Biochemist: The target is an N-acetyltransferase domain-containing protein from Planctomycetota.

Target sequence: MITNLKKQHAAQVANLHIKGISTGFISSLGVGFVTALYESIAEDKNSFGFVALEDDKVLGFAAFSSNLSKLYKFVIWKKGLKFGFIVARRMLSIQNIKKIGANLFYPKKMKQMNLPDAELLSIVVAPEGRGKGIAKQFTEAGLEECRKRQIEKVKVLVAADNEAANKLYQKCGFQLAAQIDSHGVKSNVFVVKVRNIGI

Starting nanobody, numbered sequentially along its chain: QVQLVESGGGLVRTGGSLRLSCAASGSTSDILLTKWYRQAPGLQREWIATIWKTGYIDYASSVEGRFTGSRENEETVYLYLNNLEPEDTAVYYCEVYLLRTGKSYWGQGTQVTVSS

The two are predicted to dock like this:
């Protein structure tokens, strides 16, 4: 059963994010940071998400933002002091400094490439939730919410070797726009024009 | 370094059609996308279409349905202008974006004039 992501779901969502995207930079910042991120996504008017619930257990989640720059500013403004220490300790590595910089300038780079601002940020489904079509339902619900918000186009980045995710987005009407190198990983950039789906 | 030459502009009557081309030379293997813009006198440059290396094409709403892009190869793209109106009169430019450097290169433009 799929419902809107709310602040109360953030802790379970953060745990799923870290387990499902365990090698990502965001996960490396720790569960406290990831929880605050999903609380911010639930509070930010330019962001939204969904959870799949079974007896109050989150089996999966998805997150979207219509403006990632504003989301970053919202997180920094609201949570900045708490996160300043965490980020400072990560800056002891040159690679982490580059990753922090890349994340801060990511929305501008995408705009320079004429890619849409709206983005499907992440989808994670726990093993016990797999095989139930949850990720497809999240994607479809998110595109319908984008339509209601008059968002014309949505992008998603996915590792080129993530066969299941690539197939999911293609089935949901996304088209491959570009292949780029992101942090040493080849990524596919998919875009969908929301008005052309189911209209 | 990439050099761009637009061509195919000219004078056409209302309702007519033209095919514009954008030909790139130099270090062209790194081109990720080519964009078409136009600029009418006294107005700001307007984005019209983006033609990606993958074959994906995105259009501005002002020209969707009338203009069609295509990619011949890594160096050459076309913009087919159909059902032209006097408001389409402008200098048409192409821009290429290189993935590895993040740099863009521009052509000098080609004039399209639509007479009533």
């Amino acid at each position: 059963m799929i419902t809107n992501l709310k602040k109360q779901h953030a802790a379970q969502v953060a745990n799923l994010h870290i387990k499902g995207i365990s090698t990502g930079f965001i996960s490396s910042l720790g569960v406290g940071f990831v929880t605050a991120l999903y609380e911010s996504i639930a509070e930010d008017k330019n962001s939204f998400g969904f959870v799949a619930l079974e007896d109050d257990k989150v089996l999966g989640f998805a997150a979207f933002s219509s403006n990632l720059s504003k989301l970053y500013k919202f997180v920094i403004w609201k949570k900045g002091l708490k996160f300043g220490f965490i980020v400072a300790r990560r800056m002891l590595s040159i690679q982490n400094i580059k990753k922090i910089g890349a994340n801060l300038f990511y929305p501008k780079k995408m705009k320079q490439m004429n890619l849409p601002d709206a983005e499907l940020l992440s989808i994670v489904v726990a093993p016990e939730g797999r095989g139930k079509g949850i990720a497809k339902q999240f994607t479809e619900a998110g595109l319908e919410e984008c339509r209601k918000r008059q968002i014309e186009k949505v992008k998603v980045l996915v590792a080129a070797d993530n066969e299941a995710a690539n197939k999911l987005y293609q089935k949901c009407g996304f088209q491959l726009a570009a292949q780029i190198d992101s942090h040493g990983v080849k990524s596919n950039v998919f875009v969908v024009k929301v008005r052309n789906i189911g209209i | 370094q990439v050099q761009l030459v637009e061509s195919g502009g000219g004078l056409v009557r209302t309702g007519g059609s033209l095919r514009l081309s954008c030909a790139a030379s130099g270090s062209t293997s790194d081109i990720l996308l080519t964009k078409w813009y136009r600029q009418a006198p006294g107005l700001q440059r307007e984005w019209i279409a983006t033609i990606w290396k993958t074959g994906y094409i995105d259009y501005a709403s002002s020209v969707e349905g009338r203009f069609t892009g295509s990619r011949e190869n890594e160096e050459t793209v076309y913009l087919y202008l159909n059902n032209l109106e006097p408001e389409d009169t402008a200098v048409y430019y192409c821009e290429v974006y290189l993935l590895r450097t993040g740099k863009s290169y521009w052509g000098q433009g080609t004039q399209v004039t639509v007479s009533s």

Structural biologist: All the structures and binding changes we discuss are computational predictions, not observations.

Biochemist: The first candidate gives the nanobody K35L/L99N. What happens?

Structural biologist: Computed binding goes down sharply. K35, in CDR1, originally hydrogen-bonds to the backbone of target Q112 and lies against N114, while L99, in CDR3, touches target I180. Leucine cannot make that hydrogen bond, which may matter, but the variant has no reliable binding position to inspect.

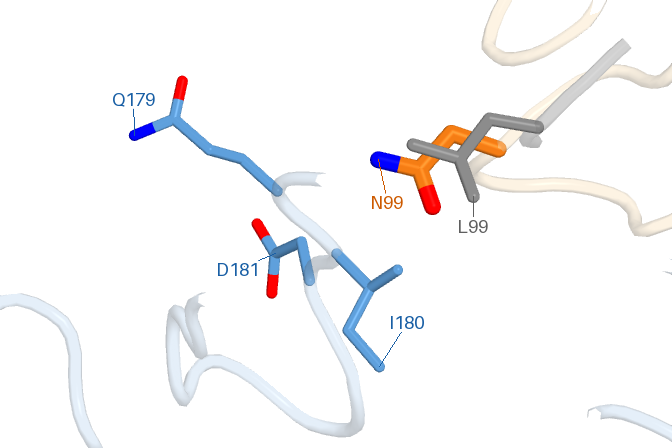
L99N near target Q179, I180 and D181, with the old side chain gray, the new one orange and target residues blue. In every panel, a dashed line is a polar contact in that particular model; the text follows the consensus of the predictions, so the two can differ.

Biochemist: What about T54S/D58Q, both in CDR2?

Structural biologist: Computed binding goes far down, again without a dependable fit. T54 rests on target L176 and A177 and hydrogen-bonds to their backbone; D58 forms a salt bridge with target K153. Serine keeps the hydroxyl but lacks a methyl, and glutamine removes the charge. Their effects cannot be separated.

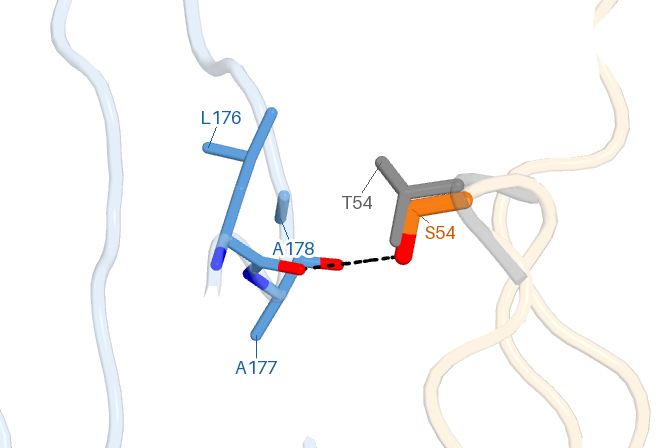
T54S beside target L176, A177 and A178.

Biochemist: And D58V/Y97L?

Structural biologist: There is a large drop in computed binding. Valine cannot pair with target K153, and leucine replaces the CDR3 ring that leans on target M113. With the complex so uncertain, neither replacement can be singled out.

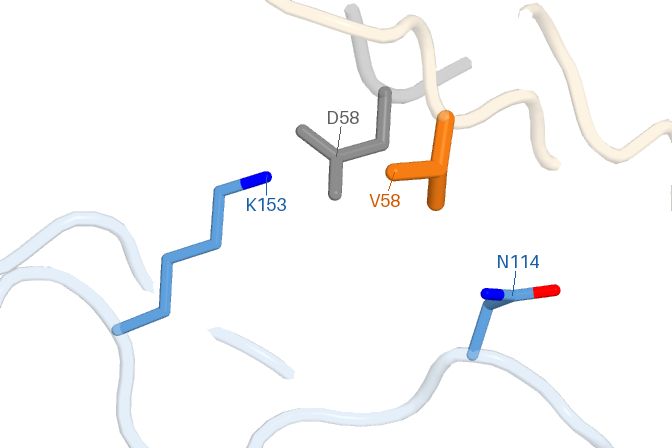
D58V with target N114 and K153.

Biochemist: Suppose Y97L comes with Y56I instead?

Structural biologist: Computed binding still goes down steeply, and the placement is unreliable. Y56, in CDR2, covers target Q175, A177 and V191. A flat ring may suit that strand surface better than a short, branched side chain, though the ring at 97 is gone too.

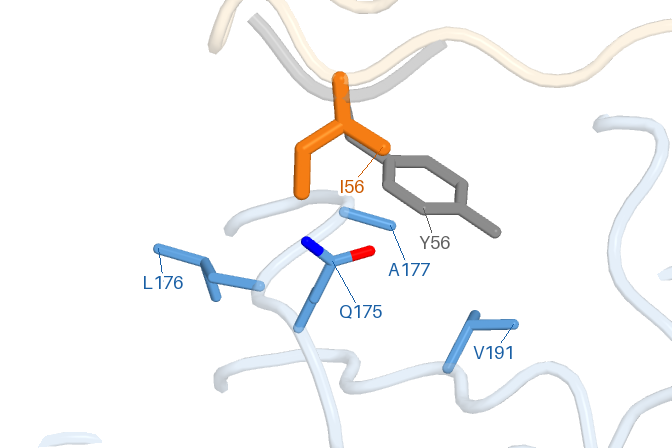
Y56I, overlaid on the earlier design's pose, near target Q175, A177 and V191.

Biochemist: How does T54K/L99I fare?

Structural biologist: Computed binding goes down a long way, leaving no trustworthy arrangement. Lysine puts a long, charged side chain where compact threonine meets the target backbone at L176 and A177. Isoleucine is a milder change, but it alters the shape facing target I180.

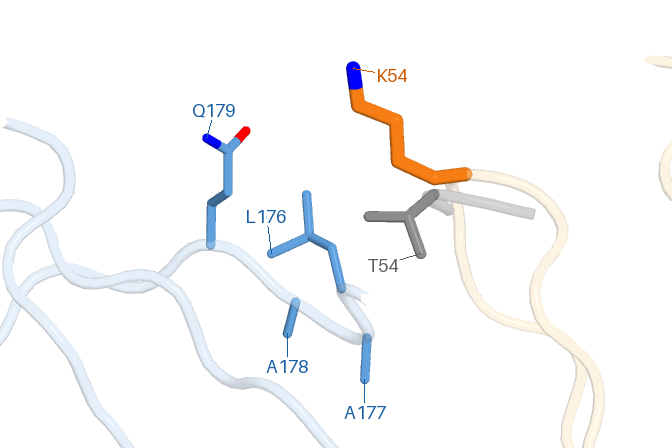
T54K, overlaid on the earlier design's pose, near target L176, A177 and A178.

Biochemist: Next is L32V/T50Y.

Structural biologist: Computed binding stays about level. In CDR1, the shorter V32 loses leucine's contact with target M113. In CDR2, Y50 settles against target N114, which threonine only grazes. Binder E64 gains a salt bridge to target R195, while K35 and D58 stop nestling against target N114 and K153, respectively. Gains and losses may cancel, and the starting nanobody remains the best design so far.

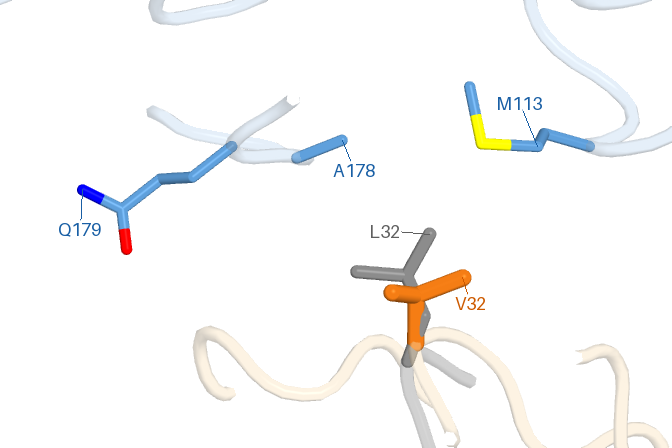
L32V near target M113, A178 and Q179.

Biochemist: What does L32K/Y56L do?

Structural biologist: It sends computed binding far down, with no convincing docked arrangement. Lysine brings a charge to a nonpolar contact with target M113, and leucine removes the ring over target Q175, A177 and V191. Either could be costly.

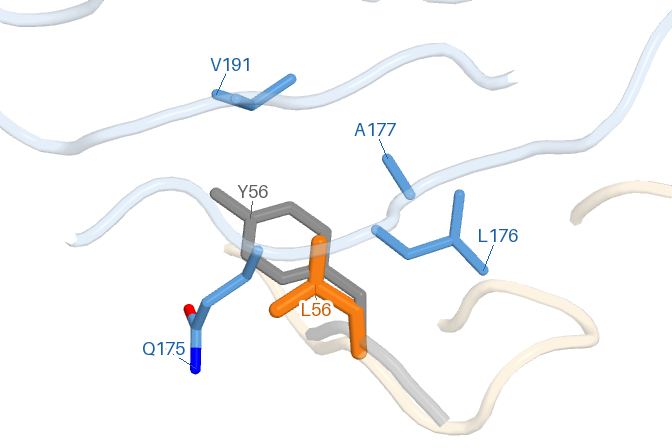
Y56L, overlaid on the earlier design's pose, near target Q175, A177 and V191.

Biochemist: And L33F/D58N?

Structural biologist: Computed binding goes down heavily. L33, in CDR1, also touches target M113, and phenylalanine may be too bulky there. Asparagine keeps aspartate's shape without the charge that pairs with target K153. The predicted complex is too doubtful to show which matters.

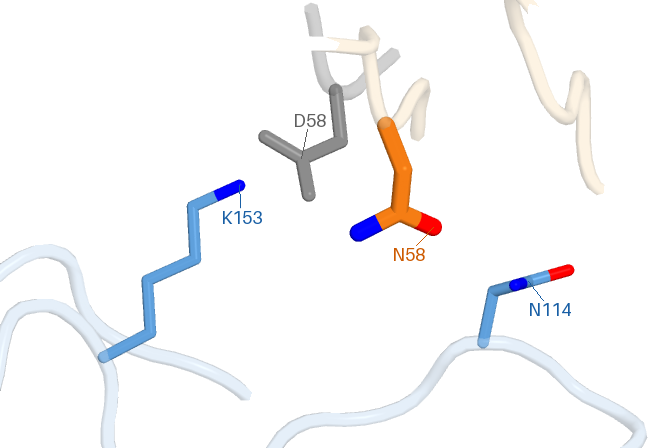
D58N with target N114 and K153.

Biochemist: What comes of Y56V/L99F?

Structural biologist: A steep fall in computed binding, without a settled position on the target. Valine offers much less surface than tyrosine to target Q175, A177 and V191, while phenylalanine adds bulk by target I180. Both are hydrophobic, so that property alone seems insufficient.

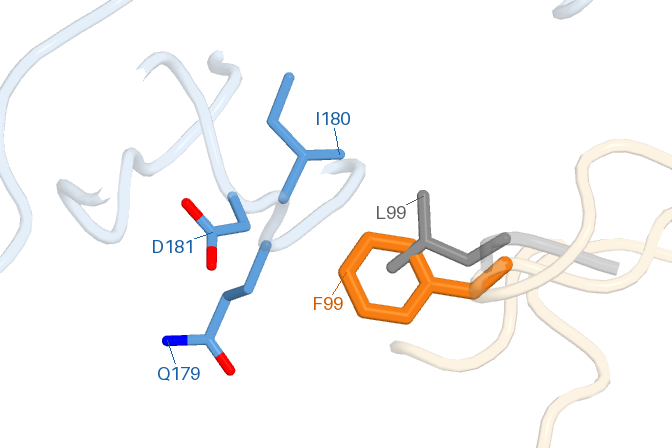
L99F, overlaid on the earlier design's pose, near target Q179, I180 and D181.

Biochemist: How about L32F/Y97I?

Structural biologist: Here too, computed binding goes far down. Both original side chains touch target M113, and this pair adds a ring on one while taking it from the other. That may spoil the fit around the methionine, but the new contacts cannot be read reliably.

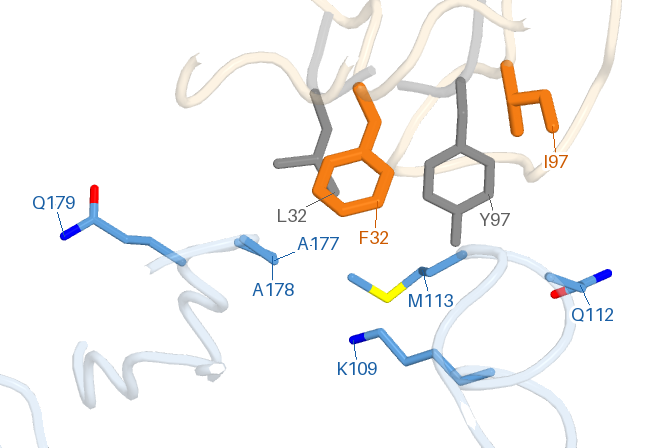
L32F/Y97I with target K109, Q112, M113 and A178.

Biochemist: What happens with W52F/I57L, in CDR2?

Structural biologist: Computed binding goes up greatly, making this the best design so far. F52 touches the same target residues as tryptophan, L115, A177 and A178, and position 57 makes no lasting target contact before or after. Binder D58 loses its close packing with target K153 but keeps the salt bridge. The contacts do not explain the gain. A smaller ring may sit more comfortably on this nonpolar patch, or L57 may help shape the loop. Both replacements carry forward.

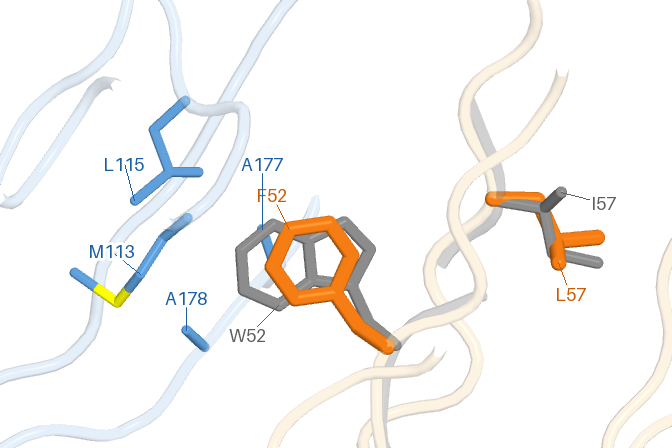
W52F/I57L with target M113, L115, A177 and A178.

Biochemist: From there, what does F52W/K103E give?

Structural biologist: Computed binding goes down sharply. The restored tryptophan touches target M113 as well as L115, A177 and A178, so more contact need not mean a better fit. Position 103, in CDR3, has no persistent target contact with either charge. This hints that phenylalanine is preferred at 52, although the charge reversal could act indirectly.

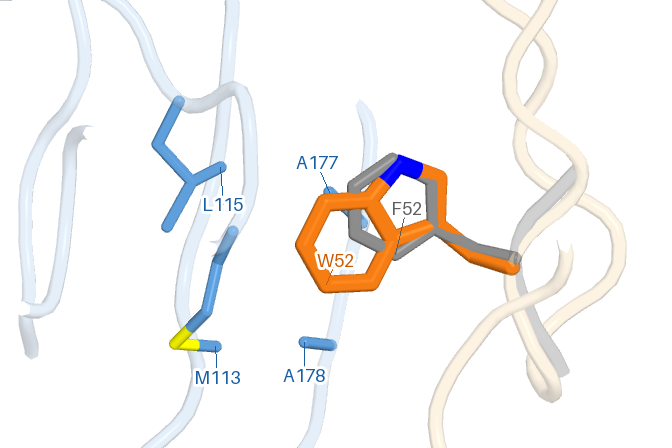
F52W beside target M113, L115, A177 and A178.

Biochemist: And L32F/T54I?

Structural biologist: Computed binding goes down. F32 keeps target M113 and reaches A178. I54 also reaches A178 while staying on L176 and A177, but it loses threonine's hydrogen bonds to their backbone, and binder F52 slips off target A177. Extra nonpolar contact may be poor compensation for those bonds, though either replacement could contribute.

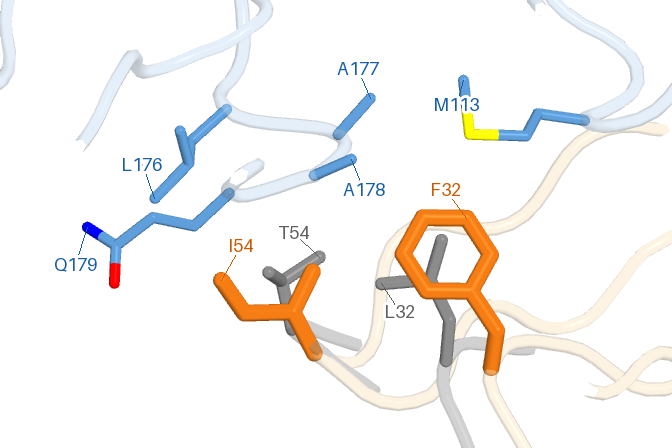
L32F/T54I with target M113, L176, A177 and A178.

Biochemist: What is the result for L33Y/Y56G?

Structural biologist: Computed binding goes a long way down, and no credible complex emerges. Tyrosine enlarges the side chain next to target M113. Glycine removes the one covering target Q175, A177 and V191, and may also loosen CDR2.

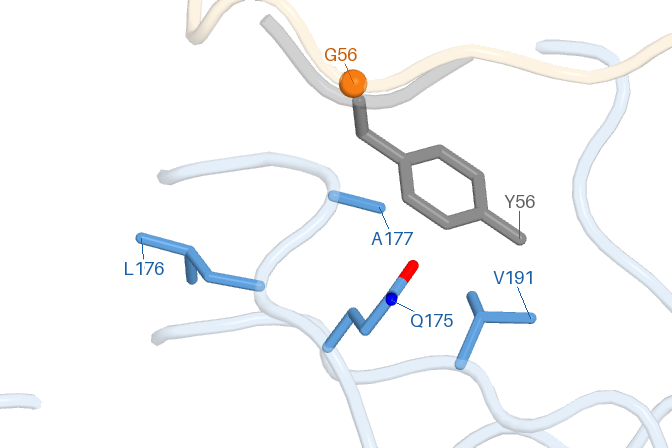
Y56G, overlaid on the earlier design's pose, near target Q175, A177 and V191.

Biochemist: Then D58V/L99D?

Structural biologist: Computed binding goes up, and both replacements join the best design so far. D99 keeps the contact with target I180, adds a salt bridge and a backbone hydrogen bond with K109, and lies against D181, hydrogen-bonding to its backbone. V58 trades the salt bridge with target K153 for contact with N114.

Nearby, binder L32 moves from target M113 to I180, and K35 and W47 gain hydrogen bonds to target Q112 and N114, respectively. K35 gives up its packing against N114, and T54 its bond to target L176. I infer that aspartate suits the lysine and exposed backbone around it, though V58 may contribute. The K153 salt bridge appears dispensable here.

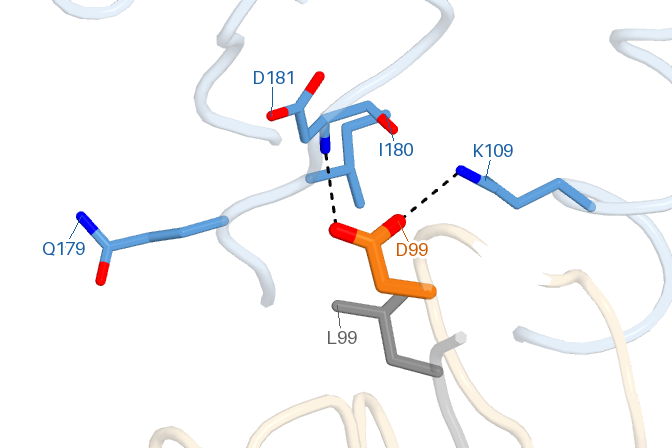
L99D among target K109, Q179, I180 and D181.

Biochemist: On that background, how does F52M/Y97W do?

Structural biologist: Computed binding goes down. In the best design so far, F52 touches target M113, L115, A177 and A178; flexible methionine loses A178. Y97 now lies against target K109 and Q112, whereas tryptophan gains a hydrogen bond to Q112 but loses K109. Binder L32 regains target M113. The original rings may fit better, but their contributions remain entangled.

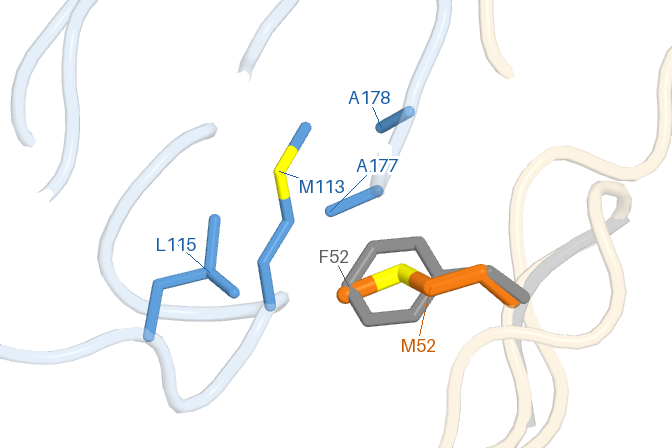
F52M beside target M113, L115, A177 and A178.

Biochemist: What about L32V/D99L?

Structural biologist: That brings computed binding down. L99 keeps only target I180, losing the links to K109 and D181, while V32 leaves I180 and just brushes M113. Binder Y97 loses target K109 and Q112, and K35 loses a hydrogen bond to Q112, although T50 gains contact with target N114. Since V58 is still present, this supports a role for D99, with the shortened residue 32 as a caveat.

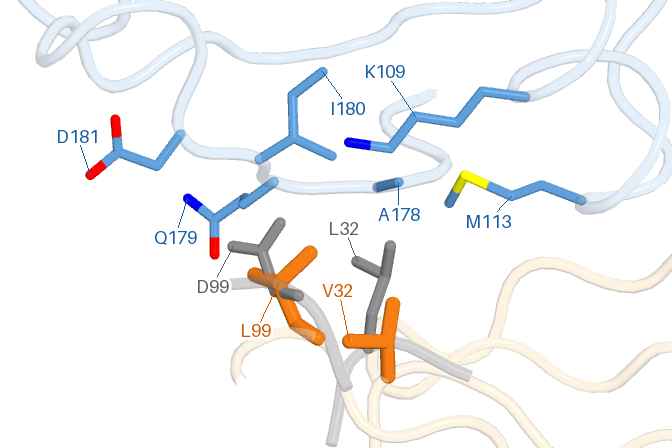
L32V/D99L with target K109, M113, I180 and D181.

Biochemist: And L32S/Y56W?

Structural biologist: Computed binding goes down steeply, with no dependable placement. Small, polar serine is unlikely to cover target I180 as leucine does. Tryptophan keeps an aromatic ring for target Q175, A177 and V191, but is larger and differently shaped, so position 56 may need tyrosine's particular fit.

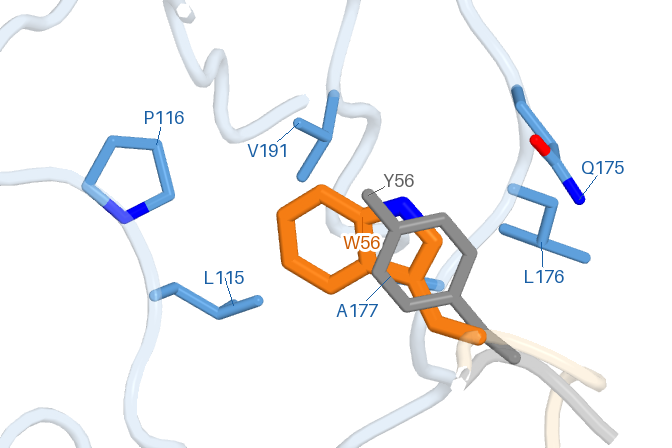
Y56W, overlaid on the earlier design's pose, near target L115, Q175, A177 and V191.

Biochemist: Which design is best overall?

Structural biologist: The one carrying W52F/I57L/D58V/L99D. Its computed binding is far above that of the starting nanobody, and its interface is predicted with confidence.

Final sequence: QVQLVESGGGLVRTGGSLRLSCAASGSTSDILLTKWYRQAPGLQREWIATIFKTGYLVYASSVEGRFTGSRENEETVYLYLNNLEPEDTAVYYCEVYLDRTGKSYWGQGTQVTVSS

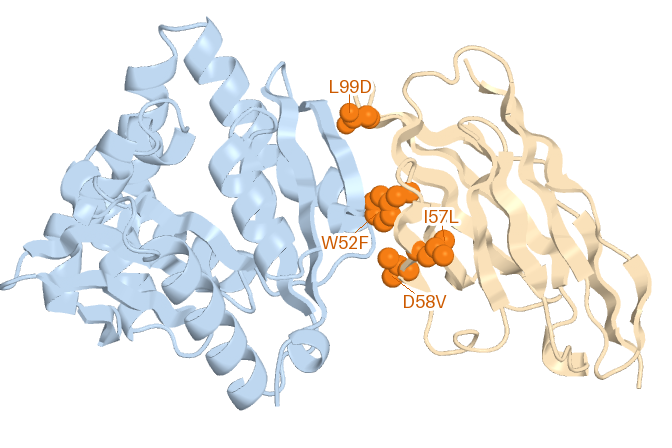
The whole final complex, with the target pale blue, the binder pale orange and side chains that differ from the start as orange spheres.

Biochemist: So what does this target want from a binder?

Structural biologist: Along the target's strands, the predictions favor phenylalanine at binder position 52, bridging A177 and A178 to M113 and L115. They favor a compact, hydrogen-bonding threonine at 54 for the A177 backbone, and tyrosine at 56 over Q175, A177 and V191. Leucines at 32 and 33 supply moderate nonpolar bulk against target I180 and M113.

Around the target's helix and adjoining loop, they favor polar partners. Binder K35 hydrogen-bonds to target Q112 and N114, and binder W47 and T50 also bond to N114, with V58 alongside. In CDR3, Y97 rests on target K109 and Q112, D99 pairs with K109 and the D181 backbone, and R100 forms a salt bridge with D181.

The predictions argue against replacing binder Y56 or Y97, giving up threonine at 54, enlarging 32 or 33, putting tryptophan or methionine at 52, and returning to leucine at 99. Because every candidate changes two residues, these preferences are inferences, with the most consistent support for keeping Y56.